# Designing a nanobody against a CSD domain-containing protein

The target is a CSD domain-containing protein, possibly a single domain of it: MADSGTVKWYNATKRFGFITSDKGGEDLFVHTDEIKTNDRTLMEGQRVTFNITQGRKGQQASNVTVVG

The starting nanobody, numbered sequentially rather than by an antibody scheme: EVQLVESGGGLVQPGGSLRLSCAASGRLSNYDLIAWYRQAPGKGRELVAGIVLNRFTIYADSVKGRFTISRDNAKNTLYLQMNSLRPEDTAVYYCVASNDLSFLIYDYINEENFYWGQGTLVTVSS

The predicted pose of the binder on its target:
């Protein structure tokens, strides 16, 4: 099942952000291409669901969708 | 611009620990990235650990759980605590600072946009 969390920071110009997982642990990097909203934009504090994948730079969030 | 000087490298047995330090001539908090990169013989430079936007830590998968990046703003110094060292950790370790975060998006770095230290050699060998 998908994980849940909260957007900690996002910047569309820089094309990435970080998500805090409800399960705790390290904040998760997310690339803009993994944001599945119409404008590929997140805002700090938004609730999201996502999958966790392993990358060369650590854990990353993929398939990120805004809840609600 | 900033000058970066690494120290703390040396010869250590597998399973051992080392702590690397990086003294900076300018404020490290002025950079969007402060990080450790390493270069093993015959290989390209690769990210080890970084502090992004003064807030977020990142680690290469190969070192996660064994290495810890930290900094001391009062001393303007970046650290890398390396535990459970393995022979494949043998490399020259570089302290870097940059405002170029494109490496998070692309699988390459533009090394000319980074300030690099001279490097400190870590050798893990029986």

Every structure and outcome here is a computed prediction, not a laboratory measurement.

## Round 1

The starting nanobody has no reliable placement on the target, so its contacts are unknown. What happens with D32P in CDR1 and F56Y in CDR2?

Prediction: Computed binding goes down, and the starting design remains the current lead. Placement is still uncertain, so contacts cannot explain the drop.

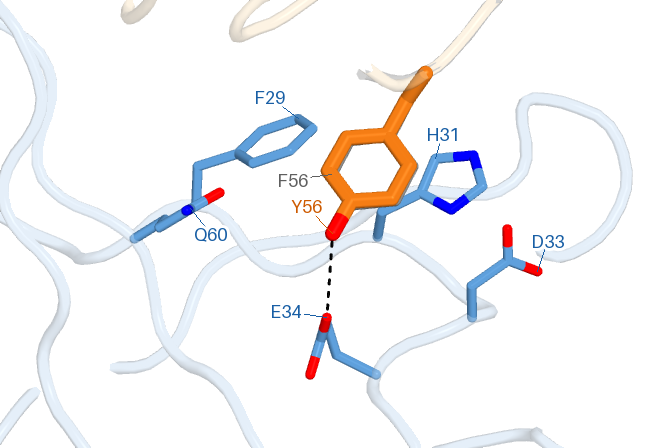
F56Y, with the old binder laid onto the new pose: old side chain gray, new one orange, and target Phe29, His31, Asp33, Glu34 and Gln60 blue. These views use one predicted model apiece and draw its polar contacts as dashes; the text counts only contacts that most of the models share.

## Round 2

Binder Leu101 in CDR3 likewise has no known partners. Does shortening it with L101V matter?

Prediction: Computed binding holds about level, still without a trustworthy pose. Leucine stays.

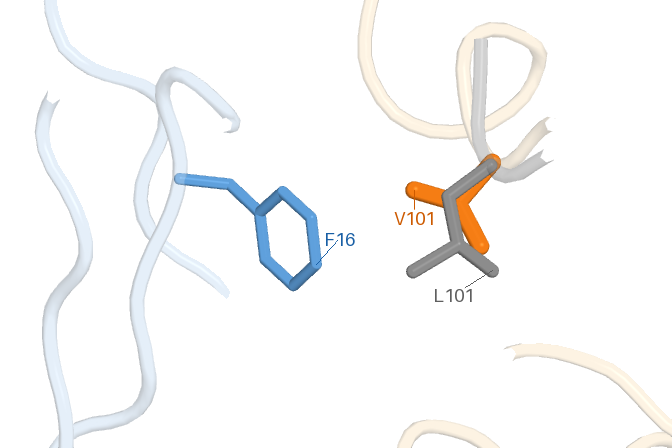
L101V, shown with target Phe16.

## Round 3

Y59R in CDR2 and Y106E in CDR3 replace two tyrosines whose contacts are unknown. What do two new charges do?

Prediction: Computed binding goes up, and both swaps enter the current lead. A defined pose emerges, with binder Arg59 forming a salt bridge to target Glu26 and binder Glu106 grazing target Arg56 and Lys57. Charge pairing may help orient the nanobody, though neither swap can be credited alone.

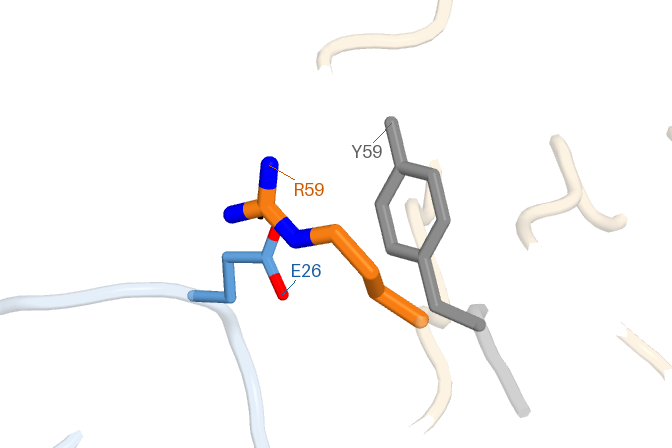
Y59R, shown with target Glu26.

## Round 4

Binder Ile105 in CDR3 rests against target Arg15, Phe16 and His31. How does the smaller, more polar I105T fare?

Prediction: Computed binding is essentially unchanged, so isoleucine stays. Threonine keeps the same neighbours, and binder Glu106 gains a salt bridge to target Arg15 without evident net benefit.

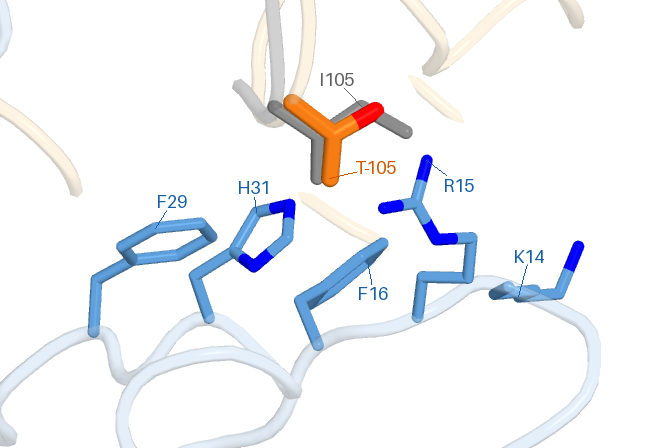
I105T among target Arg15, Phe16 and His31.

## Round 5

Binder Ile58 in CDR2 leans on target Phe18. What if I58V trims away a carbon?

Prediction: Computed binding hardly moves, and the swap is set aside. Valine still reaches target Phe18, suggesting that the extra carbon contributes little.

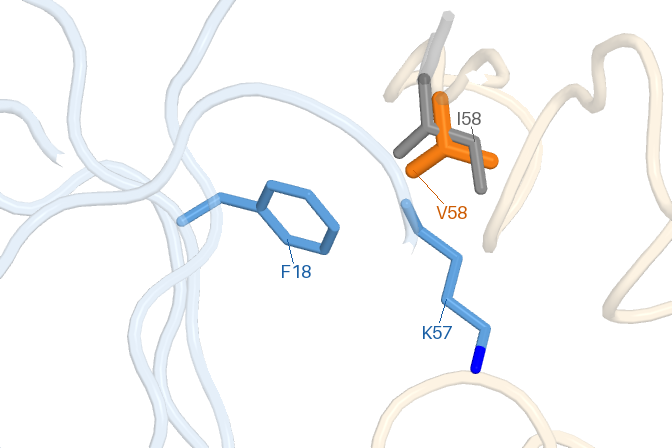
I58V with target Phe18 and Lys57.

## Round 6

Binder Ile109 in CDR3 makes no consistent contact with the target. Does the much larger side chain of I109W change things?

Prediction: Computed binding stays about the same, and the current lead stands. Tryptophan finds no steady partner either, so this position probably lies outside the interface. Elsewhere, binder Phe56 loses touch with target Asp27.

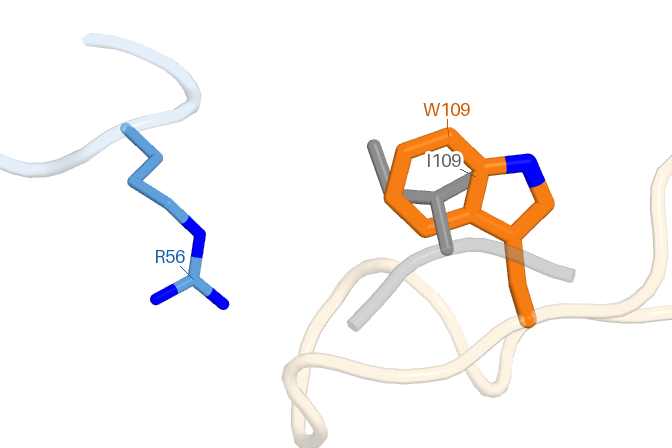
I109W, shown with target Arg56.

## Round 7

Binder Phe56 in CDR2 nestles against target Lys8, Trp9, Phe18 and Asp27. What follows when F56G removes its side chain?

Prediction: Computed binding goes down sharply, and phenylalanine is retained. No reliable pose remains. Glycine probably leaves the target's aromatic patch uncovered and may also loosen the binder's loop.

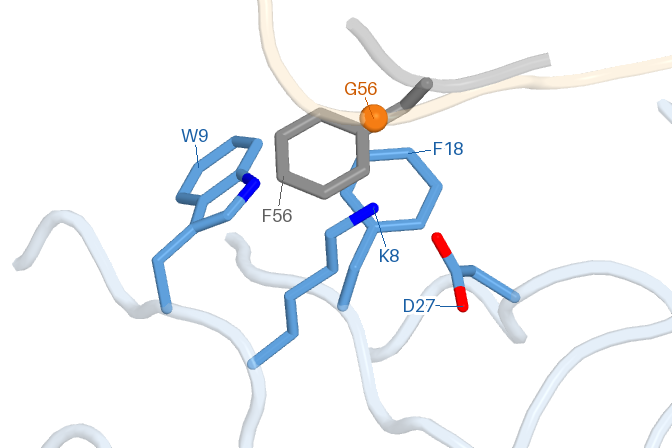
F56G with target Lys8, Trp9, Phe18 and Asp27.

## Round 8

Return to binder Ile105, lying against target Arg15, Phe16 and His31. Will I105V behave like the threonine swap?

Prediction: Computed binding goes up, and Val105 joins the current lead. It keeps those contacts, while binder Val52 now reaches target Phe16 and binder Glu106 pairs with target Arg15. Threonine produced that salt bridge too, so the bridge alone is no explanation. The site may prefer a side chain that is both small and nonpolar.

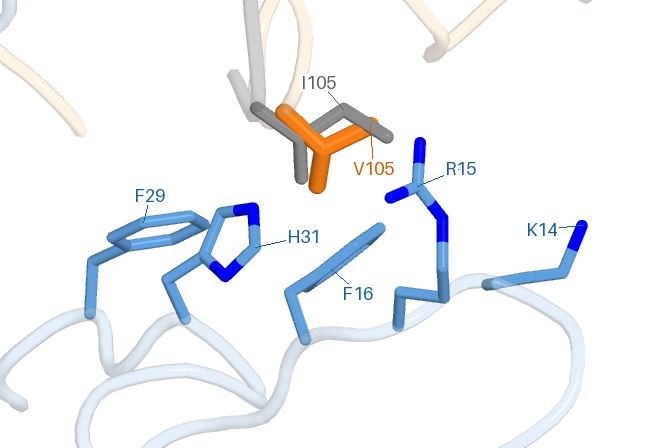
I105V among target Arg15, Phe16 and His31.

## Round 9

Binder Leu104 in CDR3 touches target Phe16, Phe29 and Lys57. How does this spot respond to the bulk of L104W?

Prediction: Computed binding goes up by a wide margin, and Trp104 is carried forward. It keeps those partners and adds a backbone hydrogen bond to target Lys57. Its broad ring plausibly covers the aromatic surface and the lysine's hydrocarbon stem better.

Its neighbours adjust too. Binder Glu106 now rests on and hydrogen-bonds to target His31, and binder Asp107 meets target Arg56. Binder Phe103 gives up its packing and backbone hydrogen bond with target Lys57, and binder Val105 leaves target His31.

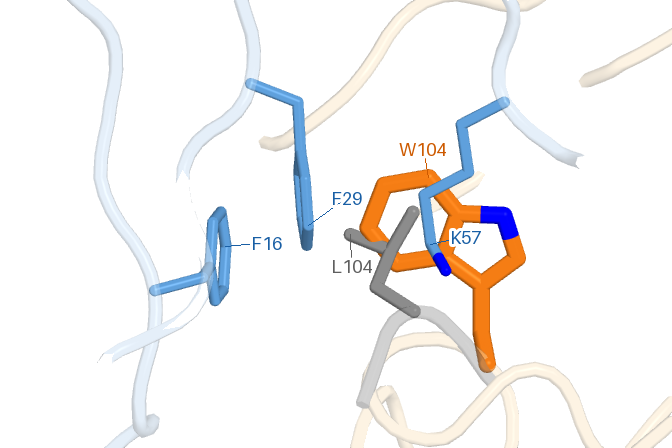
L104W with target Phe16, Phe29 and Lys57.

## Round 10

Binder Val52 in CDR2 sits against target Phe16 and Phe18. What does another aromatic ring, through V52F, do here?

Prediction: Computed binding goes down steeply, so valine stays. The nanobody can no longer be placed with confidence, perhaps because the ring overfills a space that valine already fits.

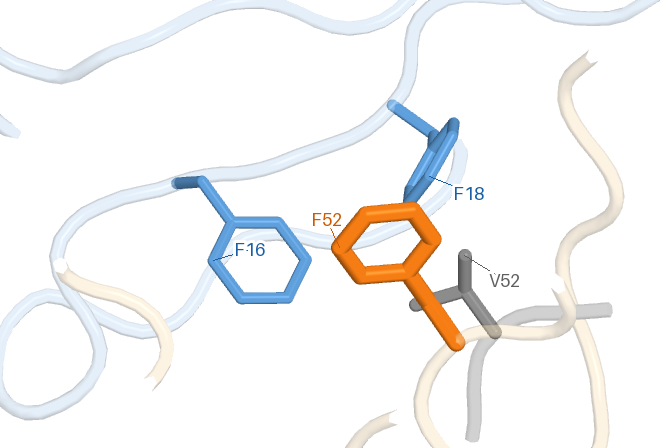
V52F with target Phe16 and Phe18.

## Round 11

Binder Arg55 in CDR2 only brushes target Lys8 and Trp9, while binder Trp104 covers target Phe16, Phe29 and Lys57. What do R55M and W104E do together?

Prediction: Computed binding goes down a long way, and neither swap is kept. Binder Met55 skims target Lys8, and binder Glu104 just reaches target Arg15 and His31.

The pose shifts: binder Arg59 makes backbone hydrogen bonds with target Lys57 and Gly58, and binder Phe103 meets target Phe16. Binder Val105 leaves target Arg15 and Phe16, and binder Asp61 leaves target Gln54. Lost packing may be responsible, but this round cannot separate the swaps.

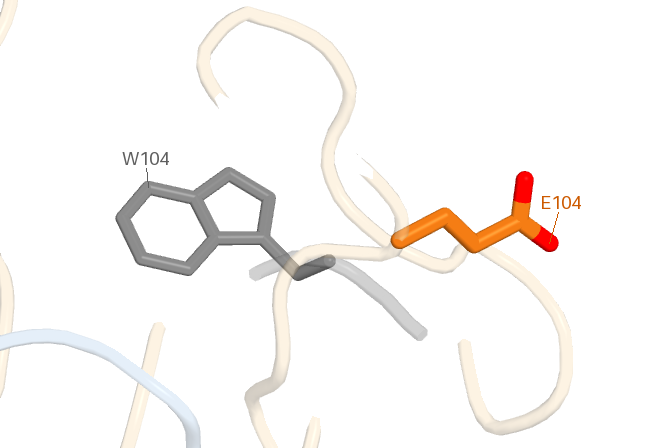
W104E, with the old binder laid onto the new pose and no target residue near enough to draw.

## Round 12

Given binder Arg55's light contact with target Lys8 and Trp9, what would you expect from R55W alone?

Prediction: Computed binding goes down heavily, and arginine remains. The pose becomes uncertain. Such faint contacts do not explain so large a loss, though the charge or the loop's shape may matter.

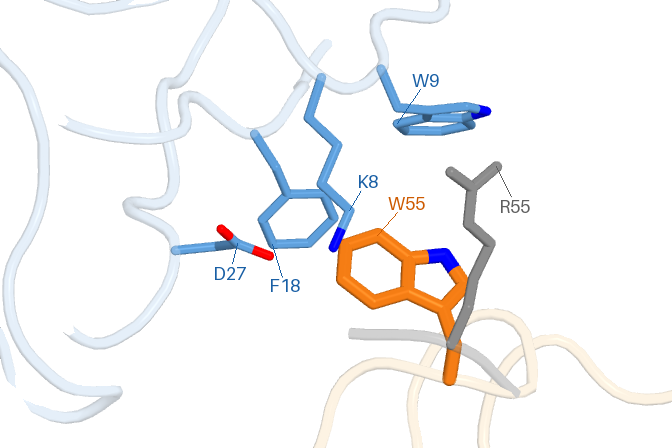
R55W with target Lys8, Trp9, Phe18 and Asp27.

## Round 13

Binder Leu53 in CDR2 lies against target Trp9 and Phe16. Lysine can pair with aromatic rings, so how does L53K fare?

Prediction: Computed binding goes far down, and leucine keeps its place. No dependable pose survives. Burying a charge here, near target Lys14, probably costs more than the rings repay.

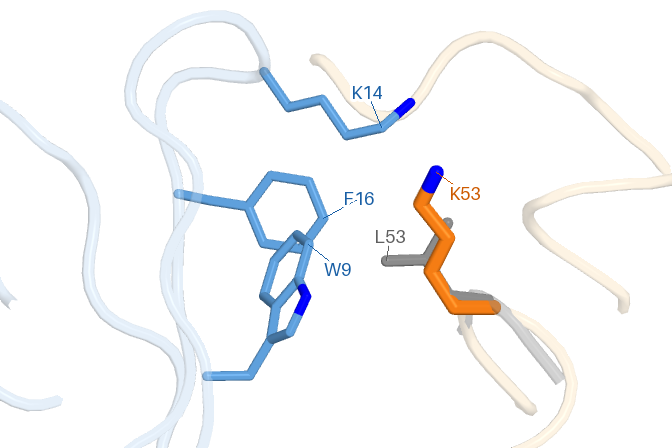
L53K, with the variant laid onto the earlier pose beside target Trp9, Lys14 and Phe16.

## Round 14

Binder Asp32 in CDR1 scarcely reaches target Lys14. D32E keeps the charge and adds one carbon: does that register?

Prediction: Computed binding goes up, and Glu32 enters the current lead. It forms a salt bridge with target Lys14, likely because the longer side chain closes the gap.

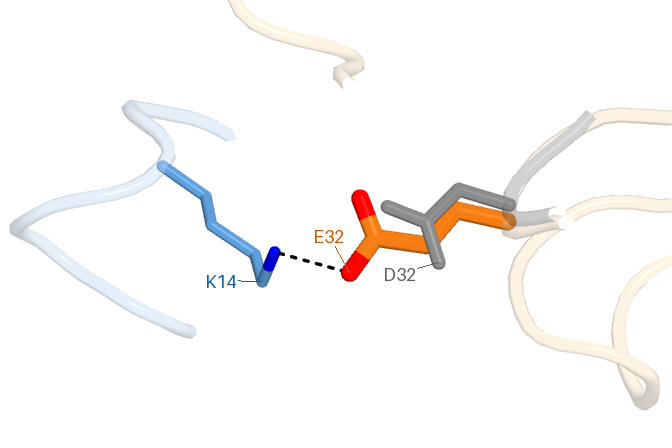
D32E, shown with target Lys14.

## Round 15

In the current lead, binder Trp104 presses on target Phe29 and Lys57, with a backbone hydrogen bond to the latter. What does W104E do by itself?

Prediction: Computed binding goes down sharply, so tryptophan stays. Glutamate finds no lasting contact, and the pose shifts much as in round 11, with binder Ile58 also meeting target Lys57. This swap alone suffices for a large predicted loss. With tryptophan ahead of leucine and glutamate far behind, the site appears to want a broad nonpolar surface.

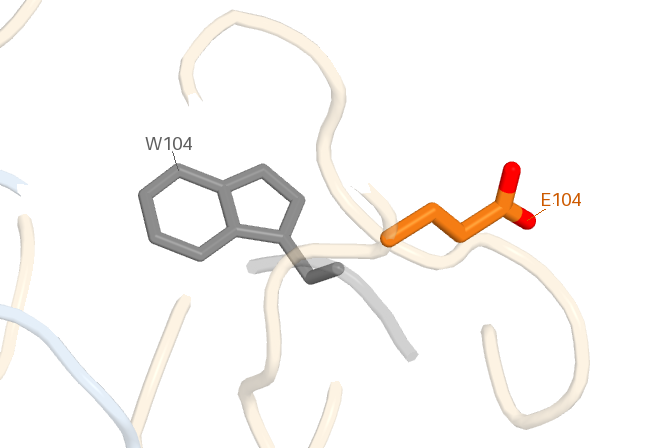
W104E, with the old binder overlaid on the new pose and no target residue within drawing range.

## Round 16

Binder Glu106 forms a salt bridge with target Arg15, and both touches and hydrogen-bonds to target His31. What comes of trading charge for ring surface with E106W?

Prediction: Computed binding goes down greatly, and glutamate is kept. Tryptophan merely grazes target Arg15, suggesting that its bulk cannot replace the lost polar bonds.

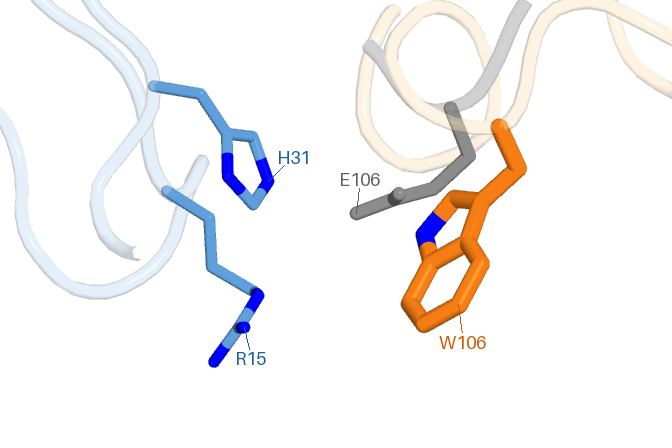
E106W with target Arg15 and His31.

## Round 17

Binder Phe56 still contacts target Lys8, Trp9, Phe18 and Asp27. How does the compact, rigid ring of F56P compare?

Prediction: Computed binding goes down steeply, leaving the current lead unchanged. As with glycine, placement becomes unreliable. Since a flexible and a rigid replacement both lose, the missing aromatic ring is the likely common cause.

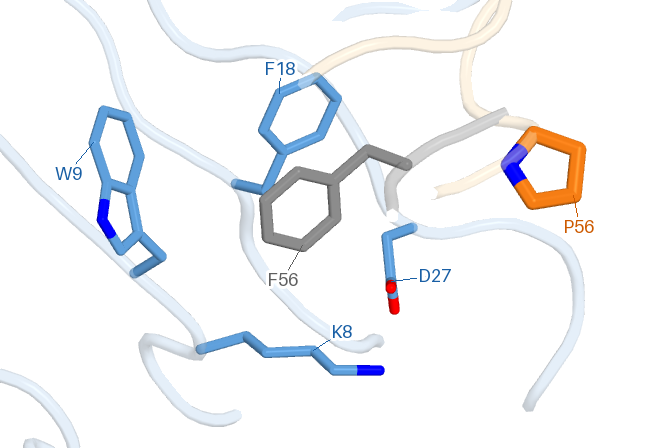
F56P, with the variant laid onto the earlier pose beside target Lys8, Trp9, Phe18 and Asp27.

## What this target wants from a binder

The best design overall carries D32E, Y59R, L104W, I105V and Y106E: EVQLVESGGGLVQPGGSLRLSCAASGRLSNYELIAWYRQAPGKGRELVAGIVLNRFTIRADSVKGRFTISRDNAKNTLYLQMNSLRPEDTAVYYCVASNDLSFWVEDYINEENFYWGQGTLVTVSS

Its computed binding is far above that of the start, and its interface is modelled with confidence.

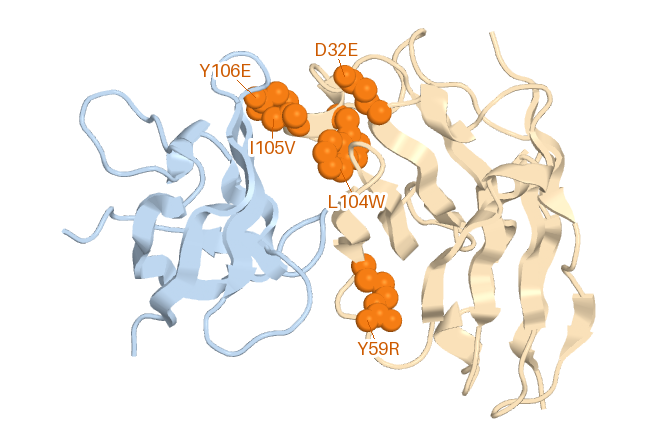
The final complex, with the target pale blue, the binder pale orange and side chains that differ from the start as orange spheres.

The predictions favor nonpolar cover for the aromatic residues on the target's strands: Trp9, Phe16, Phe18 and Phe29. The binder's CDR2 supplies compact Val52, aliphatic Leu53, aromatic Phe56 and either isoleucine or valine at 58. Its CDR3 does best with a large aromatic at 104 beside a small nonpolar residue at 105, both making backbone hydrogen bonds to target Lys57.

Around this core, the predictions favor complementary charges with enough reach. Binder Glu32, Arg59, Glu106 and Asp107 pair with target Lys14, Glu26, Arg15 and Lys57, respectively. The binder's framework residues Leu47, Asp61 and Lys64 also contact the target, though they, like Asp107, are untested.

On the binder, the predictions argue against lysine at 53, glutamate at 104, removing the aromatic ring at 56, and bulky aromatics at 52, 55 or 106.